Q: What chemical problem does this site pose?

A: The target is a THUMP domain-containing protein from Archaea, and the binder is a 64-residue minibinder. The site mixes greasy and charged surface at close quarters. One target helix offers the aromatic rings of F16 and Y20, with basic R15 and R19 and acidic E17 and E23 among them. Beside it lie a loop running from N35 to R40, the strand residue F45, and W72 on another loop. A binder has to cover the rings without leaving the charges unanswered. Everything reported here, structures and verdicts alike, is computed, not measured in a laboratory.

Target sequence: MEEANLLVTFDPENRFEARYEVEEMLKEVGEEDPNFLCSRVHGLFQLHVDMDPKEIAKKLDSLCREDPSRFWYTYHWIPVEKWCSSTIEEMSRIVKEFAGRIQPEERWRMRIDKRLYEKYHTQELIEELTKHVDRPKVDLENPNKTIRIEIIGERAGLSLLKPREHFSVNDVKDEVLTTKK

Starting binder sequence: NKEEELSALLKEAMRKGKISDRMAGFYEYLLKNKDENSDSPNYKIERAAHIEKSIEKFKKLLAQ

Co-folded model of the target and the binder:
């Protein structure tokens, strides 16, 4: 069974419209047969795609900047590089690996979103997991790289993302409106 | 048959220019995908409910 490498968030009330938008936008960038995996989480598509999900996110960011009216129903498109159990030990192992991919001069941050998970508060997770990142330049506003963690129950999806490798539909729409005015 | 009813309402809305090309594409997609979808175990029930909501939406749209 394939693991998801791309997550897409949406309003659960618009699931059919959101799924259509996902399929049409992926087709536009050349991914014609995305695999929608079973998801226990309302408002979250878990996809396996053949194209590099980071390249997909960057292409969609560009399409949205060219014509924001193409996106109506999706919120965030988030690549996932690796999955593990949602234990501190397993997430720490991957965070250490990602820390090695952050240069000492690069600004970084950690972002954790949790679904179906009550074991630790987000602040506790950040404090424990960032112990493994021996990099001094933390910047919550303008990072060069984000360690992104998506916890879903007993599983955690992790990615190391450059700024446009997470595509936030509403952030892009807001930027376009401000720039064009 | 509710699918046939929605299809007829969609075609009328398209002829009258009351629906965008993107939304027409969505409803054509909804009507085409009749079978169980891997991301939802309740797909058929949810699709049927969405079709019924859409029929009411189109009836209001076309009554304007």
């Amino acid at each position: 069974m394939e693991e998801a490498n791309l997550l897409v968030t949406f309003d659960p009330e618009n699931r059919f419209e959101a799924r259509y938008e996902v399929e049409e936008m992926l087709k536009e960038v050349g991914e014609e047969d995305p695999n929608f995996l079973c998801s226990r989480v309302h408002g979250l598509f878990q996809l396996h795609v053949d194209m590099d999900p980071k390249e997909i996110a960057k292409k969609l960011d560009s399409l949205c900047r060219e014509d924001p009216s193409r996106f109506w129903y999706t919120y965030h498109w988030i690549p996932v590089e690796k999955w593990c159990s949602s234990t501190i030990e397993e997430m720490s192992r991957i965070v250490k690996e990602f820390a090695g991919r952050i240069q000492p001069e690069e600004r970084w941050r950690m972002r954790i979103d949790k679904r179906l998970y009550e074991k630790y508060h987000t602040q506790e997770l950040i404090e424990e997991l960032t112990k493994h990142v021996d990099r001094p330049k933390v910047d919550l506003e303008n990072p060069n790289k984000t360690i992104r963690i998506e916890i879903i129950g007993e599983r955690a999806g992790l990615s190391l993302l450059k700024p446009r490798e997470h595509f936030s539909v509403n952030d892009v729409k807001d930027e376009v409106l401000t720039t064009k005015k | 048959n509710k699918e046939e009813e929605l299809s007829a309402l969609l075609k009328e809305a398209m002829r009258k220019g009351k629906i965008s090309d993107r939304m027409a594409g969505f409803y054509e997609y909804l009507l085409k995908n009749k079978d169980e979808n891997s991301d939802s175990p309740n797909y058929k029930i949810e699709r049927a409910a969405h079709i019924e909501k859409s029929i009411e939406k189109f009836k209001k749209l076309l009554a304007q």

The starting binder is the first baseline. Each candidate is compared with the baseline of the moment and replaces it only if it ranks higher.

Q: The first candidate carries N37K. Binder N37 sits in the loop between helices 2 and 3 and has no lasting contact with the target. What does a long, basic side chain do there?

A: The candidate is superior by the score and becomes the baseline. K37 now lies against the target's R19, although both are positively charged. Its longer chain probably offers contact that N37 could not, enough to outweigh the like charges.

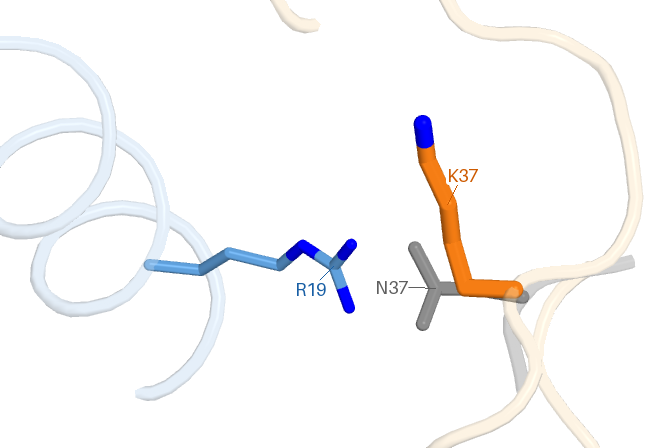
N37K on the binder, with the old side chain in gray, the new one in orange and the target's R19 in blue. Dashes in these pictures mark polar contacts in a single prediction; the text follows the consensus of the predictions, so the two can differ.

Q: Next come G25F, K37D and Y43M together. In the baseline, G25 on helix 2 only grazes the target's Y20, K37 rests on R19, and Y43 on helix 3 lies against F16. Does the trio help?

A: It is strongly disfavored by the calculation, and the baseline stays. The model finds no trustworthy placement for this candidate, so there are no contacts to explain the loss, and no single mutation can be blamed.

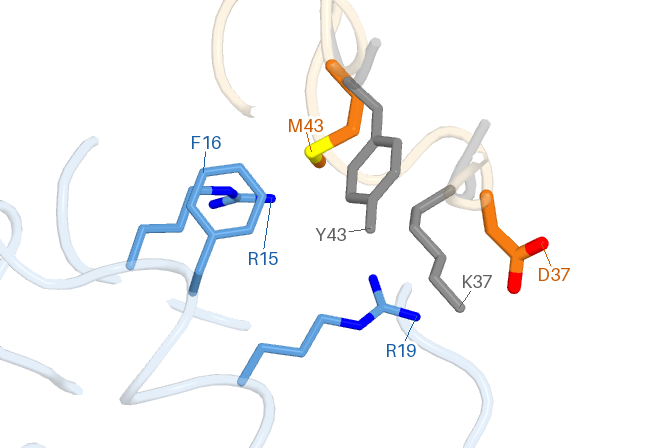
K37D and Y43M on the binder, with the target's R15, F16 and R19.

Q: What if E46 on helix 3, which lies against the target's F16, is cut back to glycine by E46G?

A: This candidate is far inferior by the score, so the baseline is unchanged. Its pose is too uncertain to read. A likely reason is that glycine has no side chain to cover F16, and it also tends to loosen a helix.

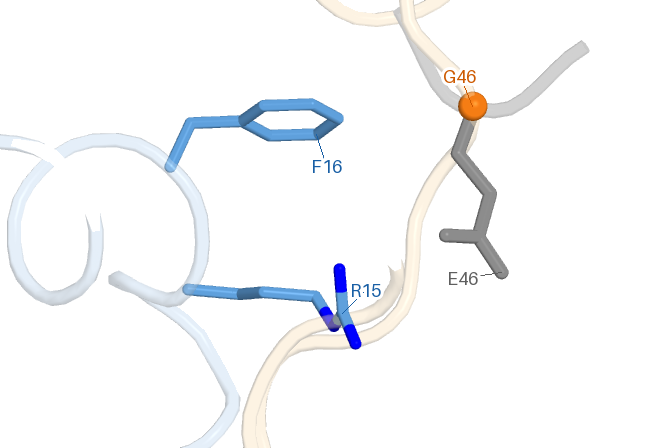
E46G, laid onto the earlier design's pose, with the target's R15 and F16.

Q: K37D now comes alone. The baseline's K37 touches R19 but shares its positive charge. Is an acid the better partner?

A: By the score, the acid is inferior, and K37 stays. D37 makes only slight contact with R19. The shorter side chain seems to give up more in contact than its opposite charge returns.

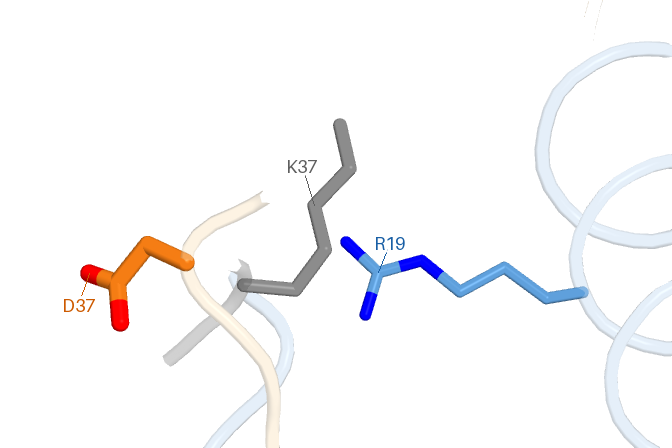
K37D on the binder, with the target's R19.

Q: Y43E, E46Q and R47Y change three helix 3 residues at once, all of which lie against the target's F16. Can a different mix cover the same ring?

A: The calculation disfavors it, and the baseline holds. Q46 and Y47 still cover F16, but E43 only brushes R15 and F16. Elsewhere, binder D39 loses its salt bridge with R19 and its contact with F36. Swapping an aromatic ring for a charged chain at 43 may contribute, though the three mutations cannot be separated.

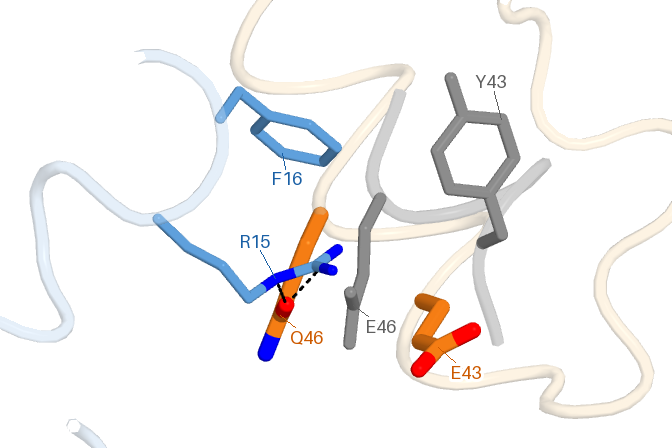
Y43E and E46Q on the binder, with the target's R15 and F16.

Q: L30 on helix 2 rests against the target's F16. Does L30M, another greasy side chain but a more flexible one, serve as well?

A: No; the candidate is inferior by the score and is not carried forward. M30 hardly reaches F16. Similar greasiness does not appear to replace leucine's branched shape here.

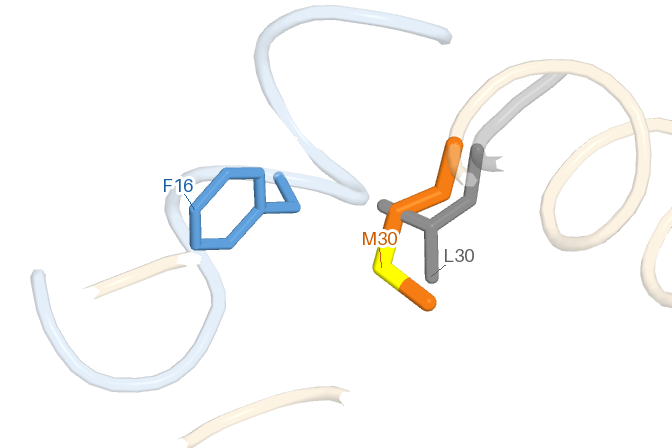
L30M on the binder, with the target's F16.

Q: Y29, also on helix 2, lies against the target's Y20 and E23 and hydrogen-bonds to E23. What does the larger ring of Y29W change?

A: The candidate is favored by the calculation and becomes the baseline. W29 keeps the contacts with Y20 and E23, including the hydrogen bond, and adds F16 and R19. Its broader aromatic surface is the probable reason.

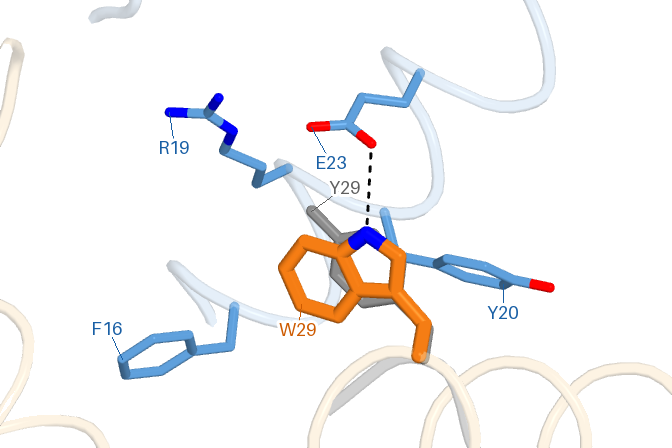
Y29W on the binder, with the target's F16, R19, Y20 and E23.

Q: L30E returns to the leucine that covers F16, this time with an acid. Could a charged side chain work there?

A: It is far inferior by the score, and L30 remains. E30 has only marginal contact with F16. A charged group is probably a poor match for a greasy ring.

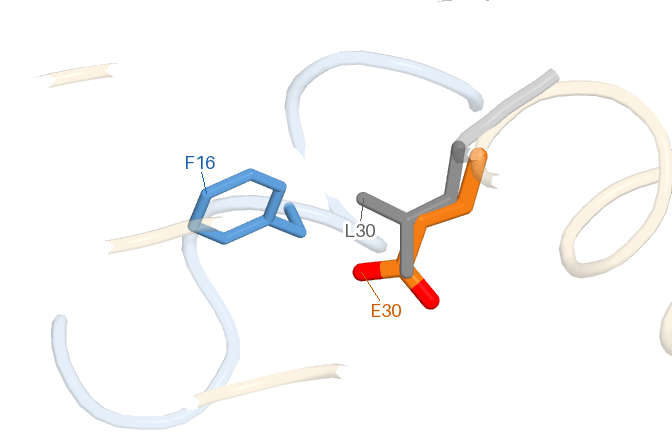
L30E on the binder, with the target's F16.

Q: In the current baseline, E46 forms a salt bridge with the target's R15 and lies against F16. E46D keeps the charge but shortens the side chain. Is the charge enough?

A: Apparently not: the candidate is disfavored by the calculation, and E46 stays. D46 just touches R15 and F16, which suggests that it is too short. Y43 leaves F16 for P12 and R15, while K37 loses R19 and D39 loses F36. A new hydrogen bond from the backbone of binder P41 to the target's H42 does not make up for this.

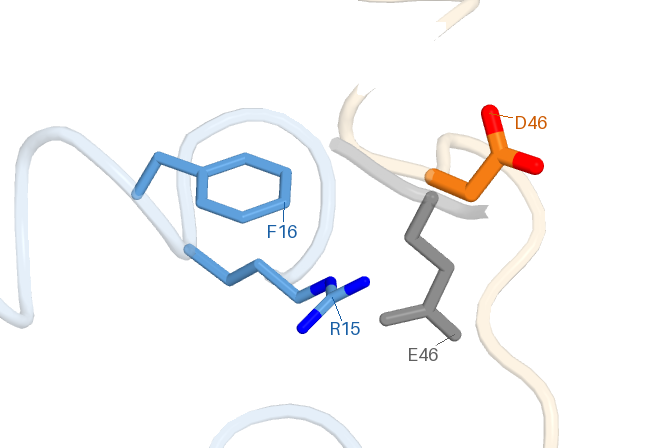
E46D on the binder, with the target's R15 and F16.

Q: R22K, F26L and Y43L come as a set. On helix 2, R22 lies against the target's W72, and F26 covers F16, E17 and Y20. On helix 3, Y43 covers F16. Do smaller relatives suffice?

A: The set is far inferior by the score, and the baseline stands. K22's side chain hydrogen-bonds to the backbone of S69 instead of covering W72. L26 keeps E17 and Y20 but loses F16, while L43 still touches F16. D39 gains a backbone-to-backbone hydrogen bond with the target's S39 and contact with F45, but K37 drifts from R19. Lost aromatic surface may matter, though the mutations are not isolated.

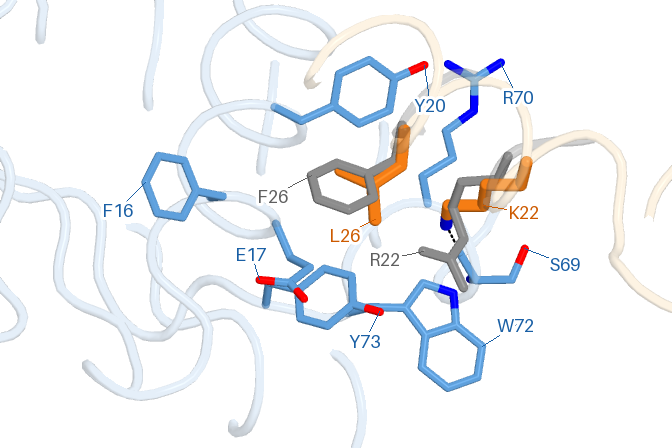
R22K and F26L on the binder, with the target's F16, E17, Y20, S69, R70, W72 and Y73.

Q: D39L and H50E are paired. Loop residue D39 makes salt bridges with the target's R15 and R19 and touches F36 and L37. H50 on helix 3 lies against F16 and hydrogen-bonds to E17. What follows from moving the acid?

A: The calculation strongly disfavors the pair, so neither is kept. No reliable pose emerges. Charge offers a plausible reason: L39 cannot pair with the two arginines, and E50 would put an acid near E17. Which mutation costs more is unknown.

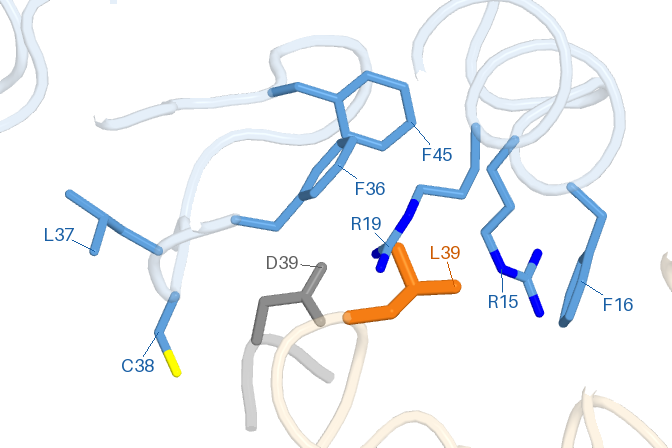
D39L on the binder, with the target's R15, F16, R19, F36, L37, C38 and F45.

Q: F26I, Y43L and E46M make the surface around the target's F16 purely aliphatic. In the baseline all three positions touch F16, F26 also reaches E17 and Y20, and E46 pairs with R15. Is greasiness alone enough?

A: This candidate falls far below the baseline, which is retained. The model settles on no dependable pose. Two rings and a charge partner for R15 disappear together, which may explain the result without showing which loss matters most.

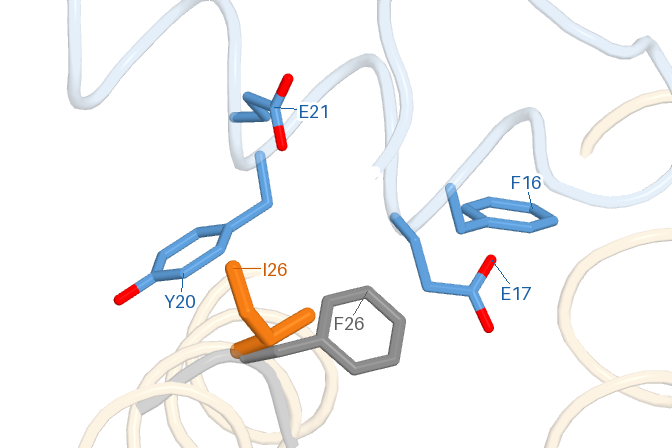
F26I, laid onto the earlier design's pose, with the target's F16, E17, Y20 and E21.

Q: R22E reverses the charge of the helix 2 residue that lies against W72. Does the ring accept an acid instead?

A: The candidate is inferior by the score, and R22 is kept. E22 loses W72 and only skims Y20, while K37 loses its contact with R19. The shorter, acidic chain probably cannot replace arginine's cover over the tryptophan.

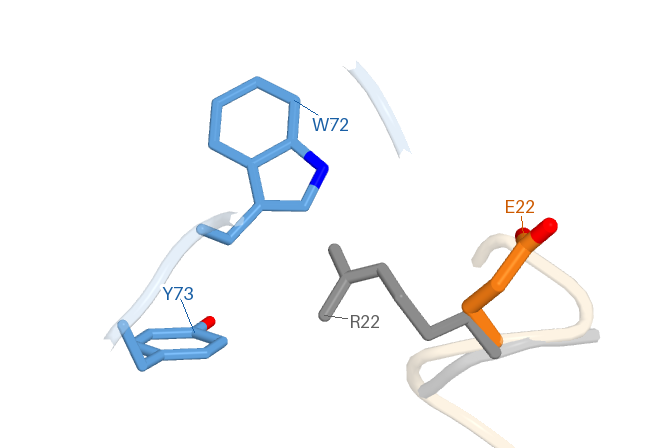
R22E on the binder, with the target's W72 and Y73.

Q: S38G and H50F arrive together. S38, in the loop, has slight contact with the target's F36 and C38. H50 lies against F16 and hydrogen-bonds to E17. Is a ring worth more than that hydrogen bond?

A: The pair is favored by the calculation and joins the baseline. F50 still covers F16 and E17, and G38 keeps its slight contacts. D39 gains F45 and a backbone-to-backbone hydrogen bond with the target's S39, and P41 reaches C38, while K37 leaves R19. A greasier ring against F16 is a likely help, but the two mutations share the credit.

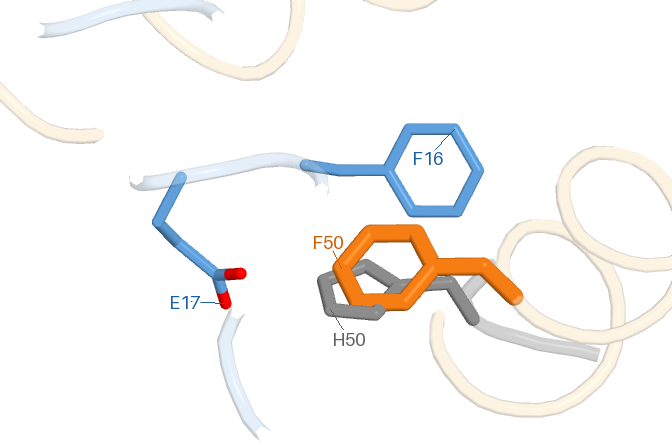
H50F on the binder, with the target's F16 and E17.

Q: P41, at the end of the loop, touches the target's C38 and R40. What does the polar, more flexible side chain of P41Q do?

A: By the score this candidate is inferior, and P41 stays. Q41 has no lasting contact. Binder E36 gains a salt bridge with R19, but D39 loses its salt bridges with both R15 and R19, and W29 loses F16. Proline may help to hold the loop in shape.

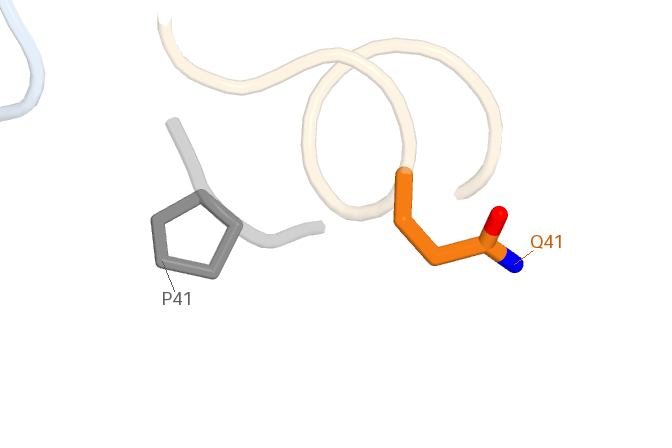
P41Q, with the old binder laid onto the new pose and no target residue close enough to be drawn.

Q: L30G removes the side chain that rests on F16 altogether. Can helix 2 do without it?

A: The candidate is far inferior by the score, and L30 remains. There is no pose firm enough to interpret. Losing the greasy side chain, and perhaps some helix stability, fits the result.

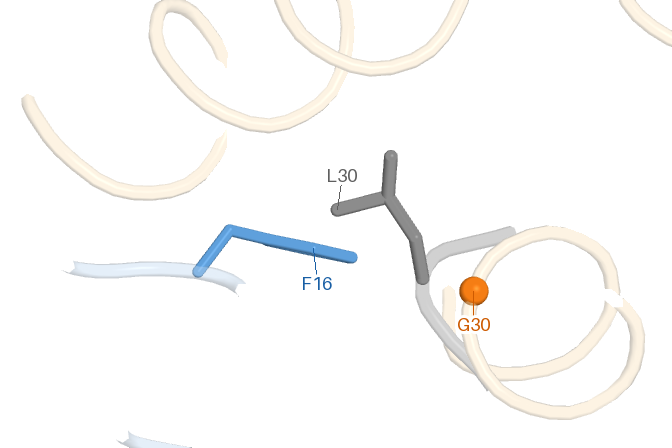
L30G on the binder, with the target's F16.

Q: M23R on helix 2, E36M in the loop and I51V on helix 3 are made together. None of the three old residues has a lasting contact with the target. Can such positions matter?

A: The trio is favored by the calculation and becomes the baseline. M36 now lies against R19, and K37's backbone hydrogen-bonds to R19; R23 and V51 still touch nothing steadily. W29 and L30 lose F16, and Y43 loses R15, so the contacts explain the gain only in part, and the credit stays shared.

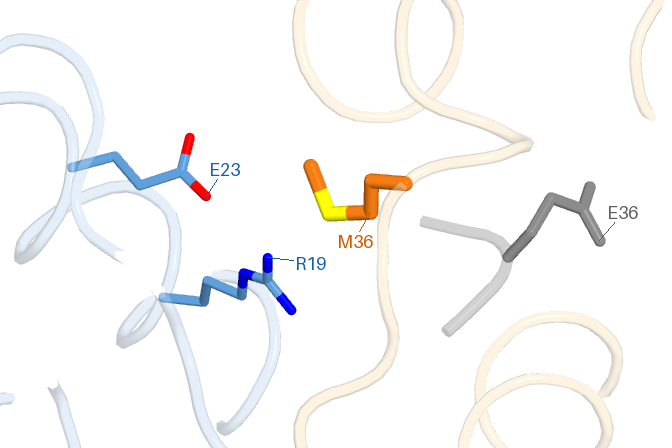
E36M, with the old binder laid onto the new pose, and the target's R19 and E23.

Q: Which design is the overall best?

A: It is the last baseline, carrying M23R, Y29W, E36M, N37K, S38G, H50F and I51V. It is far superior to the starting binder by the score, with a confidently predicted interface.

Final binder sequence: NKEEELSALLKEAMRKGKISDRRAGFYEWLLKNKDMKGDSPNYKIERAAFVEKSIEKFKKLLAQ

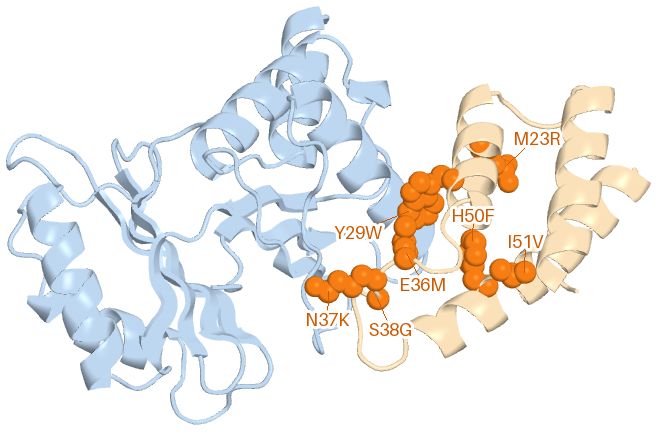
The whole final complex, with the target in pale blue, the binder in pale orange, and the side chains that differ from the start as orange spheres.

Q: What, then, does this target want from a binder?

A: The predictions favor a broad aromatic and greasy cover over the target's F16 and Y20, edged with well-placed charges. At 29, tryptophan is preferred to tyrosine. At 30, leucine outranks methionine, glutamate and glycine, even though its contact with F16 is absent from the final model. Aromatic residues look right at 26, 43 and 50, but those positions were changed only in combination, so that advice is tentative.

For the charges, E46 suits R15 and F16: shortening it to aspartate or removing its side chain is disfavored. D39 answers R15 and R19, although its replacement was tried only alongside another mutation. R22 suits W72 better than glutamate does. In the loop, K37 outranks both asparagine and aspartate, so an opposite charge facing R19 is not enough by itself, and P41 is preferred to glutamine. M36 may help by covering R19.

What the predictions advise against is an acid at 30, a shortened side chain at 46, and trading the rings around F16 for small aliphatic groups, with the last point resting on combined mutations.